Side-chain replacements in a minibinder against an AbiEi family antitoxin

The target was a type IV toxin-antitoxin system AbiEi family antitoxin domain-containing protein from Bacteroidales.

Target sequence: MMLIKKTPSIKSAILRRIEESPEHSIFFINDFVELGSMETVRKVLQQARLLGLVSHVAHGIYVKPMQSRFGEVPPPLEKIAKEIAQRDRVEIMPTGSTAANILGLSTQIPMVVSYLTTGSSRTIKIGKRAIKFRHAAPRNFAYEGTTIPLVVQALKDLETENIGERELSALYQYLSNAQDKDTFLKDILLVPQWIQNLVKPIITNIQNETLATI

Starting binder sequence: SRALRRLRRILREARRRRAAGERSPQAPSLMRETMRYLREAKKQSGREAREIVSVGIQAFLDLLKLQ

In silico complex, binder last:
């Protein structure tokens, strides 16, 4: 009667999903709740870690390792942050020095990557680095696109008296190459006045250039 | 104000040269002058300061395209 019912063990089901996943796939204990209790899933993931099938990156968070000739390559913290937000069904956006770095206003990669979130504030340590989530009011997430809110966060990190030729050129270049320019005129209405004063002339210039090239 | 008049003159000339397909060897020095006005206006508040910032950024961007 074994042929009538074939139920894979919880362990074999989890290990199969890990095997079938690409390198740098992120696994949360919660991903496997349909298979068994969180305690059972945690035990299986710990066994998979001991076998080298996954690496533990934070409490309840595992990654399928990527190997190079120089050792294991850690996943980008942005990937981990986005997947945590997806698991928790919250929205995030970069803030602080993280936003400034993405915009090209800073060349240094921050040790702590920072996000605004609709969820609870928390810090997640990942080795020597960290992901920091800071709760923000829903109005911070009312933008249609992603570019203007990123510019807002980057400019708030950079004091206004530090905006020189290099920063204006970087802002112009980033905004000129954006994929969501159709959201700019709507989204700029939502930003603080001092940011509107700086960014609106840039947006207007970009739109005039687009029309002139047709 | 004196700054606003100067910036408007710079902007008009930059736009004229762009429309004519010209370049400007003075663009770098004019960009530095424009930034000086912007830096000073950021220390101030009010309608005139905001207008200096707006015109100054527009002048800077048009000059950038003349290089």
């Amino acid at each position: 009667m074994m042929l009538i019912k074939k139920t894979p063990s919880i362990k074999s089901a989890i290990l199969r999903r890990i095997e079938e996943s690409p390198e740098h796939s992120i696994f949360f204990i919660n991903d496997f709740v349909e298979l068994g209790s969180m305690e059972t899933v945690r035990k299986v993931l710990q066994q998979a870690r001991l076998l080298g099938l996954v690496s533990h990156v934070a409490h309840g968070i595992y990654v399928k390792p990527m190997q190079s000739r120089f050792g294991e390559v850690p996943p980008p913290l942005e990937k981990i942050a986005k997947e945590i937000a997806q698991r928790d069904r919250v929205e995030i956006m970069p803030t602080g020095s993280t936003a400034a770095n993405i915009l090209g206003l800073s060349t240094q990669i921050p040790m702590v990557v920072s996000y605004l979130t609709t969820g609870s504030s928390r810090t997640i340590k990942i080795g020597k680095r960290a992901i920091k989530f800071r709760h923000a009011a829903p109005r911070n997430f009312a933008y249609e696109g992603t570019t203007i809110p990123l510019v807002v966060q980057a400019l708030k990190d950079l004091e206004t008296e530090n905006i020189g030729e290099r920063e204006l050129s970087a802002l112009y270049q980033y905004l000129s190459n954006a994929q969501d320019k159709d959201t700019f005129l709507k989204d700029i209405l939502l930003v603080p006045q001092w940011i509107q004063n700086l960014v609106k002339p840039i947006i207007t210039n970009i739109q005039n250039e687009t029309l002139a090239t047709i | 104000s004196r700054a606003l008049r100067r910036l408007r003159r710079i902007l008009r000339e930059a736009r004229r040269r762009r429309a004519a397909g010209e370049r400007s060897p003075q663009a770098p020095s004019l960009m530095r002058e424009t930034m000086r006005y912007l830096r000073e206006a950021k220390k101030q508040s009010g309608r005139e300061a905001r207008e200096i910032v707006s015109v100054g950024i527009q002048a800077f961007l048009d000059l950038l395209k003349l290089q």

All structures and binding outcomes were predicted from models of the interface, and none was measured.

Predicted affinity for the target increased following R18K, with the starting design as reference. In the binder's first helix, lysine kept the salt bridge that arginine had made with target Glu209 and also packed against it, while binder Asp62 gained a hydrogen bond to target Asn205. The shorter cation may have fitted more closely. This variant became the incumbent.

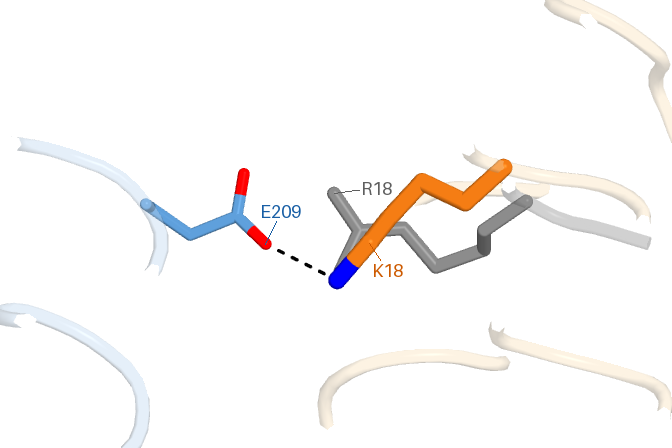
R18K beside target Glu209, with the old side chain in gray, the new one in orange and target residues in blue. Only one of the repeated predictions is pictured each time, with dashes for its possible hydrogen bonds; the description keeps to bonds found in a majority of the models.

When M35A was applied to the incumbent, computed binding went down sharply. Met35, in the binder's second helix, had lain against target Gly164 and Glu165, whereas alanine reached only Gly164. Binder Lys42 also lost its hydrogen bond to the backbone of target Ile163, and the contacts gained with R18K disappeared, so the cost may have extended beyond the replaced residue.

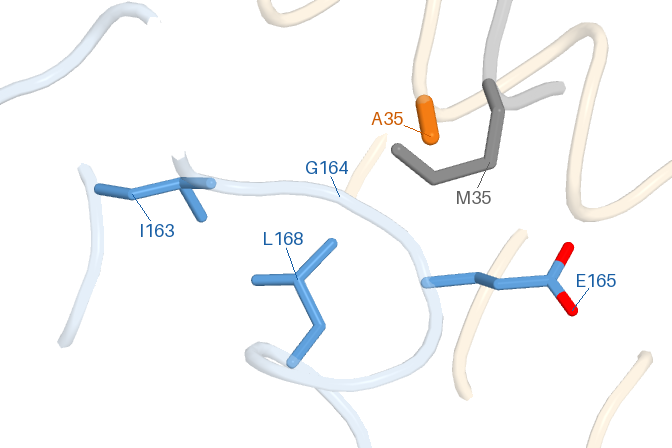
M35A with target Ile163, Gly164, Glu165 and Leu168.

For the F60L variant, modelled binding deteriorated greatly. Phe60, in the binder's third helix, had covered target Glu165 and Leu168, but leucine retained only Leu168, and binder Met35 lost its packing as well. New contacts from binder Leu64 and Lys65 apparently could not compensate for the broad aromatic ring.

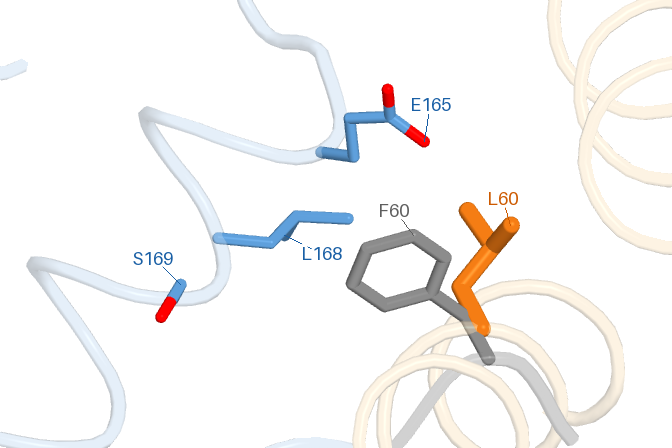
F60L with target Glu165, Leu168 and Ser169.

According to the prediction, S29A made the binder far worse at holding the target. Ser29, in the binder's second helix, had no persistent contact with the target, and the variant could not be placed reliably in a complex. The contacts did not explain this result.

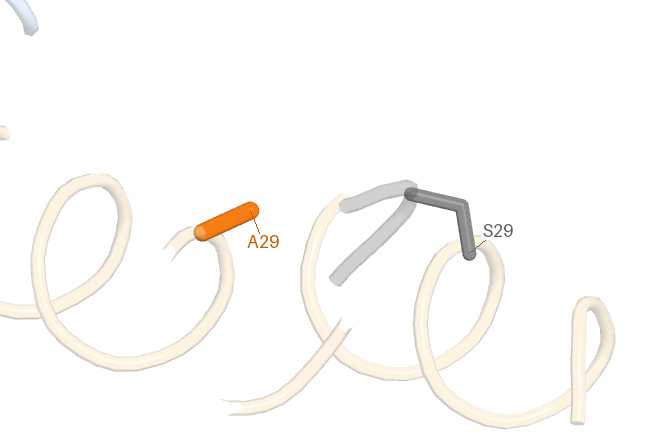
S29A overlaid on the incumbent's pose, with no target residue near enough to draw.

Expected affinity decreased steeply following K65V. From the third helix, binder Lys65 had packed against target Tyr172 and Glu209, hydrogen-bonded to Asn205 and formed a salt bridge with Glu209. Valine kept none of these, presumably because it lacked both reach and charge.

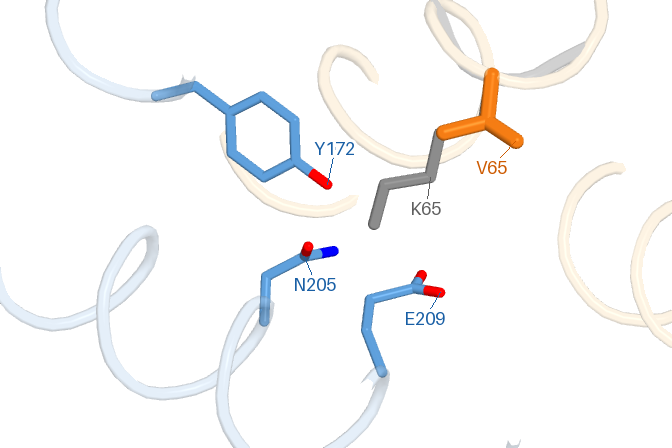
K65V with target Tyr172, Asn205 and Glu209.

With M35N applied, predicted binding fell far below that of the incumbent. A short polar amide replaced the methionine that had rested on target Gly164 and Glu165. No dependable bound arrangement emerged, so the loss could not be traced to particular contacts.

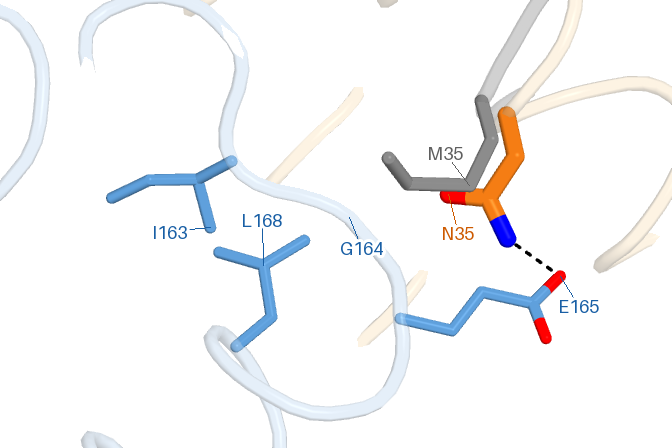
M35N with target Ile163, Gly164, Glu165 and Leu168.

For the K42L variant, binding was predicted to improve. Lys42, in the binder's second helix, had hydrogen-bonded to the backbone of target Thr160 and Ile163. Leucine instead lightly brushed those residues and target Trp194 and Leu198. This largely nonpolar patch may have suited a hydrocarbon better than a charge. Elsewhere, binder Arg32 gained a backbone hydrogen bond with target Glu165, although binder Lys18, Asp62 and Lys65 lost contacts. The variant, carrying R18K and K42L, became the incumbent.

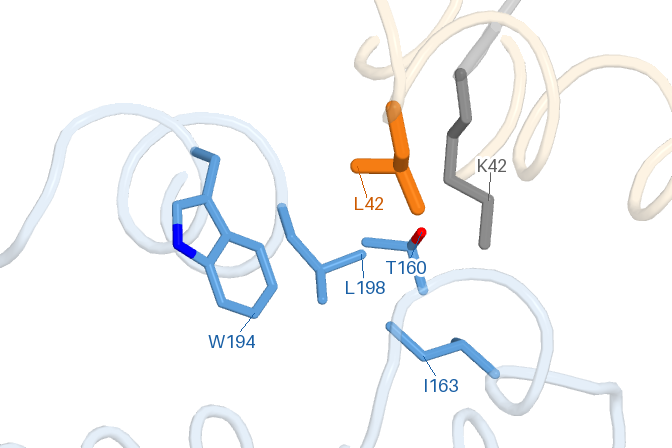
K42L with target Thr160, Ile163, Trp194 and Leu198.

In the prediction, L61Y left the binder about as good at holding the target as before. Leu61, in the binder's third helix, had sat against target Tyr172, Ile202 and Asn205. Tyrosine preserved these contacts and added packing against target Leu168 and a hydrogen bond to its backbone. Losses elsewhere, including the bond from binder Lys65 to target Asn205, may have offset the gain. Leu61 was retained.

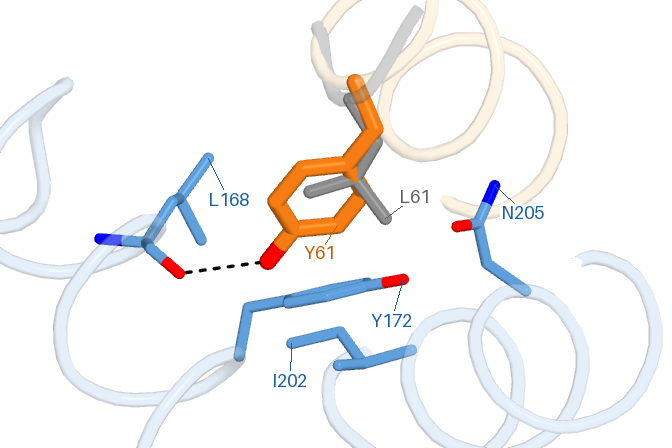
L61Y with target Leu168, Tyr172, Ile202 and Asn205.

Computed affinity following F60L, now tested on the incumbent containing Leu42, decreased greatly. Leucine again held target Leu168 but gave up Glu165, and a new salt bridge from binder Lys43 to target Glu161 did not rescue it. The same local loss in both backgrounds suggested that the ring itself mattered.

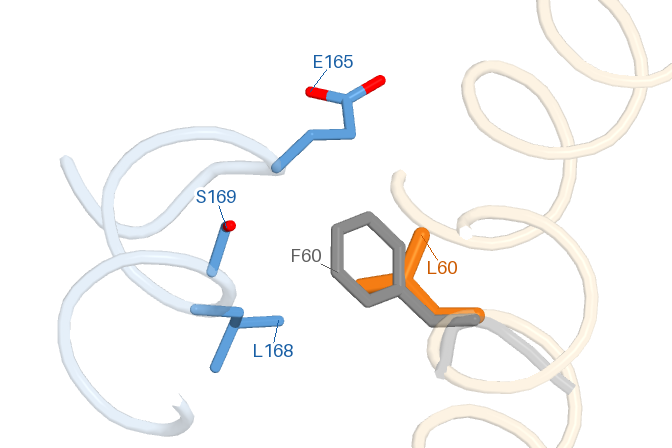
F60L in the Leu42 background, with target Glu165, Leu168 and Ser169.

When K65R was applied, modelled binding stayed about flat. Arginine maintained the hydrogen bond to target Asn205 and the salt bridge with Glu209, adding a hydrogen bond to Tyr172 and packing against Tyr172 and Glu209. Taken with K65V, this implied that a long cation was the main requirement. The incumbent kept lysine.

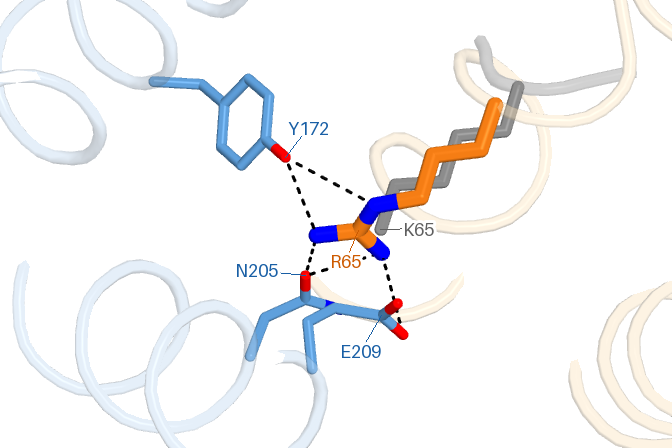
K65R with target Tyr172, Asn205 and Glu209.

For the L64Q variant, expected binding persisted essentially unchanged. Leu64, in the binder's third helix, had only grazed target Ser169 and Tyr172, whereas glutamine hydrogen-bonded to Ser169. Such a bond may yield little when it replaces bonds to water. The replacement was not carried forward.

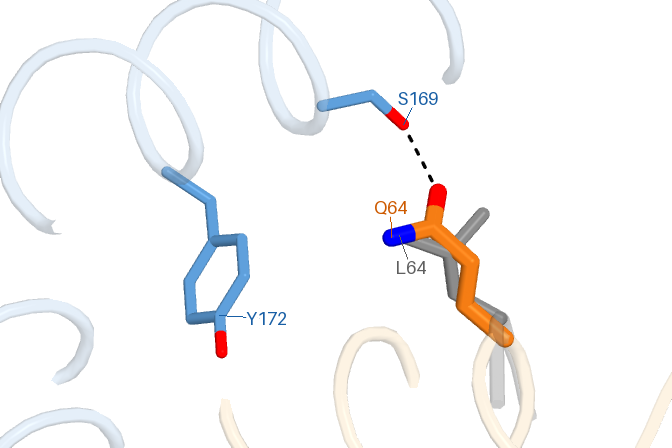
L64Q with target Ser169 and Tyr172.

According to the prediction, M35A on the incumbent containing Leu42 made the binder better at holding the target. Methionine had contacted target Ile163, Gly164 and Glu165, and alanine kept only Gly164. Binder Leu64 settled against target Tyr172, as it had in the earlier M35A variant, so that contact alone did not explain the reversal. The two backgrounds differed only by K42L. Possibly a small residue at position 35 allowed a fit that suited leucine at 42 but disturbed the hydrogen bonding of lysine. This variant became the incumbent.

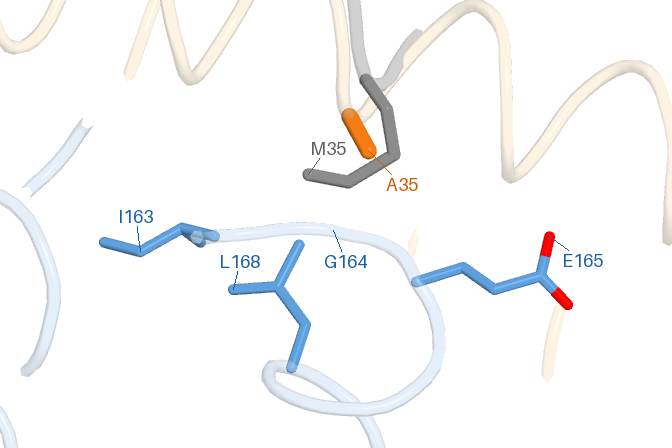
M35A in the Leu42 background, with target Ile163, Gly164, Glu165 and Leu168.

Relative to the new incumbent, predicted affinity decreased sharply following I57F. Ile57, in the binder's third helix, had nestled against target Leu198, Pro201 and Ile202. Phenylalanine kept these and reached Leu168, but binder Leu42 and Arg50 lost their packing against target Thr160 and Asn197, respectively. The larger ring may have propped the surfaces apart.

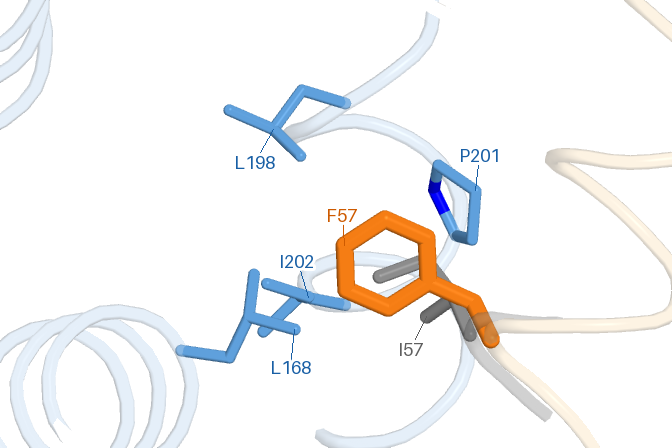
I57F with target Leu168, Leu198, Pro201 and Ile202.

With R50T applied, computed binding remained about level. Arg50, in the binder's third helix, had leaned on target Asn197, and threonine hydrogen-bonded to the same residue. Neither length nor charge seemed essential here, and arginine stayed in the incumbent.

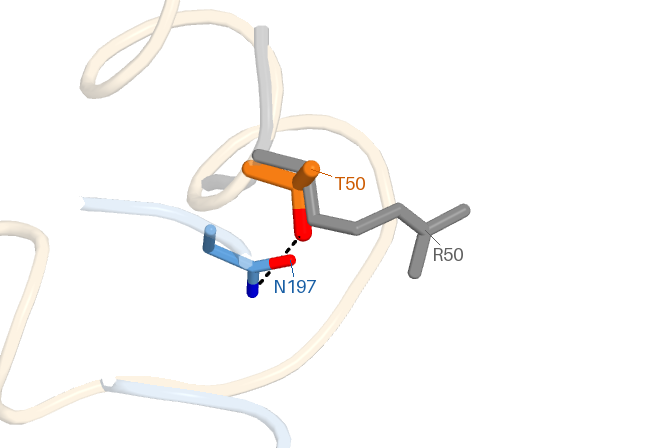
R50T with target Asn197.

For the L42F variant, binding was predicted to deteriorate. Binder Leu42 by now packed against target Thr160 and Leu198, and phenylalanine added Ile163. However, binder Arg39 lost its hydrogen bond to the backbone of that same isoleucine, suggesting that the ring crowded the target loop.

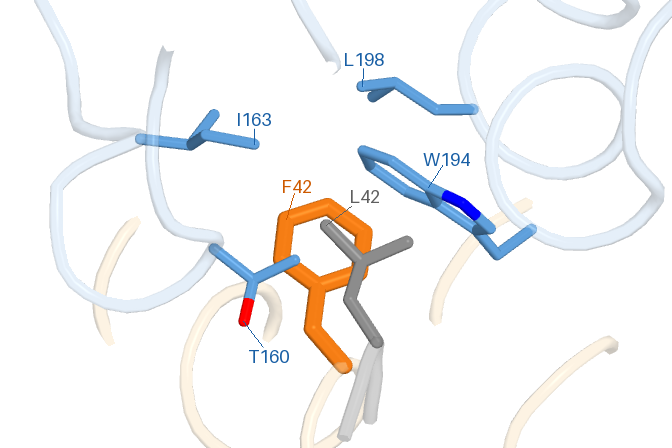
L42F with target Thr160, Ile163, Trp194 and Leu198.

As modelled, L38K made the binder much worse at holding the target. Leu38, in the binder's second helix, had made only glancing contact with target Leu168. Lysine packed against that residue and bonded to the backbone of target Ile163, while binder Arg39 lost its own bond there. Binder Ala35 and Ile57 also lost contact with target Gly164 and Ile202, respectively. A charge in these nonpolar surroundings probably unsettled the neighboring side chains.

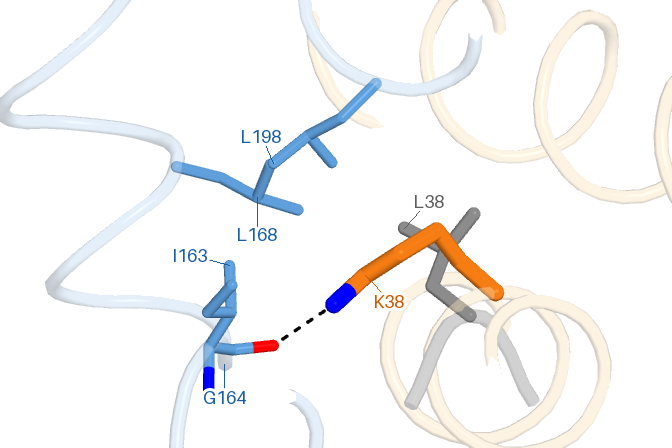
L38K with target Ile163, Gly164, Leu168 and Leu198.

Expected affinity was roughly maintained following M31R. Met31, in the binder's second helix, had skimmed target Glu165 and Ser169, whereas arginine lay against Glu165 and formed a salt bridge with it. The ion pair may have been too exposed to water to add much, and it was not adopted.

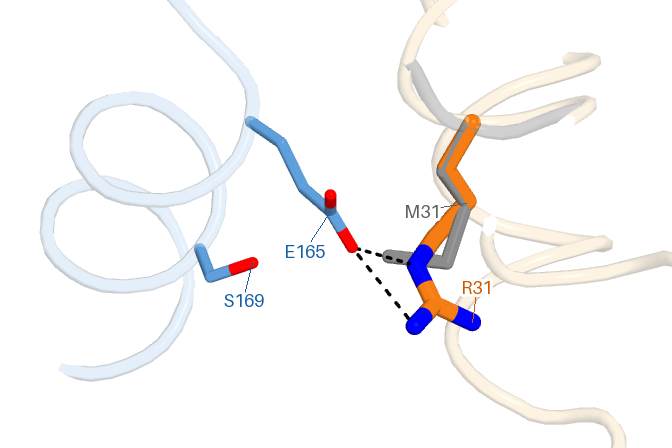
M31R with target Glu165 and Ser169.

The best design overall combined R18K, M35A and K42L. It was predicted to bind far better than the starting design, and its interface was modelled with confidence.

Final binder sequence: SRALRRLRRILREARRRKAAGERSPQAPSLMRETARYLREALKQSGREAREIVSVGIQAFLDLLKLQ

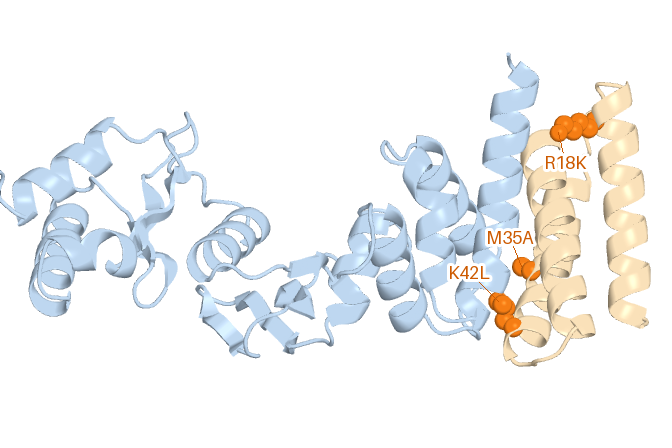
The final complex, with the target in pale blue, the binder in pale orange and the side chains changed by R18K, M35A and K42L as orange spheres.

Overall, the predictions favored a third helix that presented closely fitting nonpolar side chains: Ile57 against target Leu198, Pro201 and Ile202, aromatic Phe60 across target Glu165 and Leu168, and leucine or tyrosine at 61 against target Tyr172 and Asn205. Binder position 65 needed a long cation, lysine or arginine, to reach target Asn205 and Glu209. On the second helix, the predictions favored leucine at 42 and, only alongside it, alanine at 35, with Arg39 bonding to the target loop backbone. Lysine was preferred to arginine at binder position 18, although it made no steady contact in the final complex.

The predictions argued against aromatic bulk at binder positions 42 and 57, smaller aliphatic residues at 60 and 65, lysine at 38, asparagine at 35 and, for unexplained reasons, alanine at 29. New polar contacts from positions 31, 50, 61, 64 and 65 were tolerated but brought no clear predicted gain.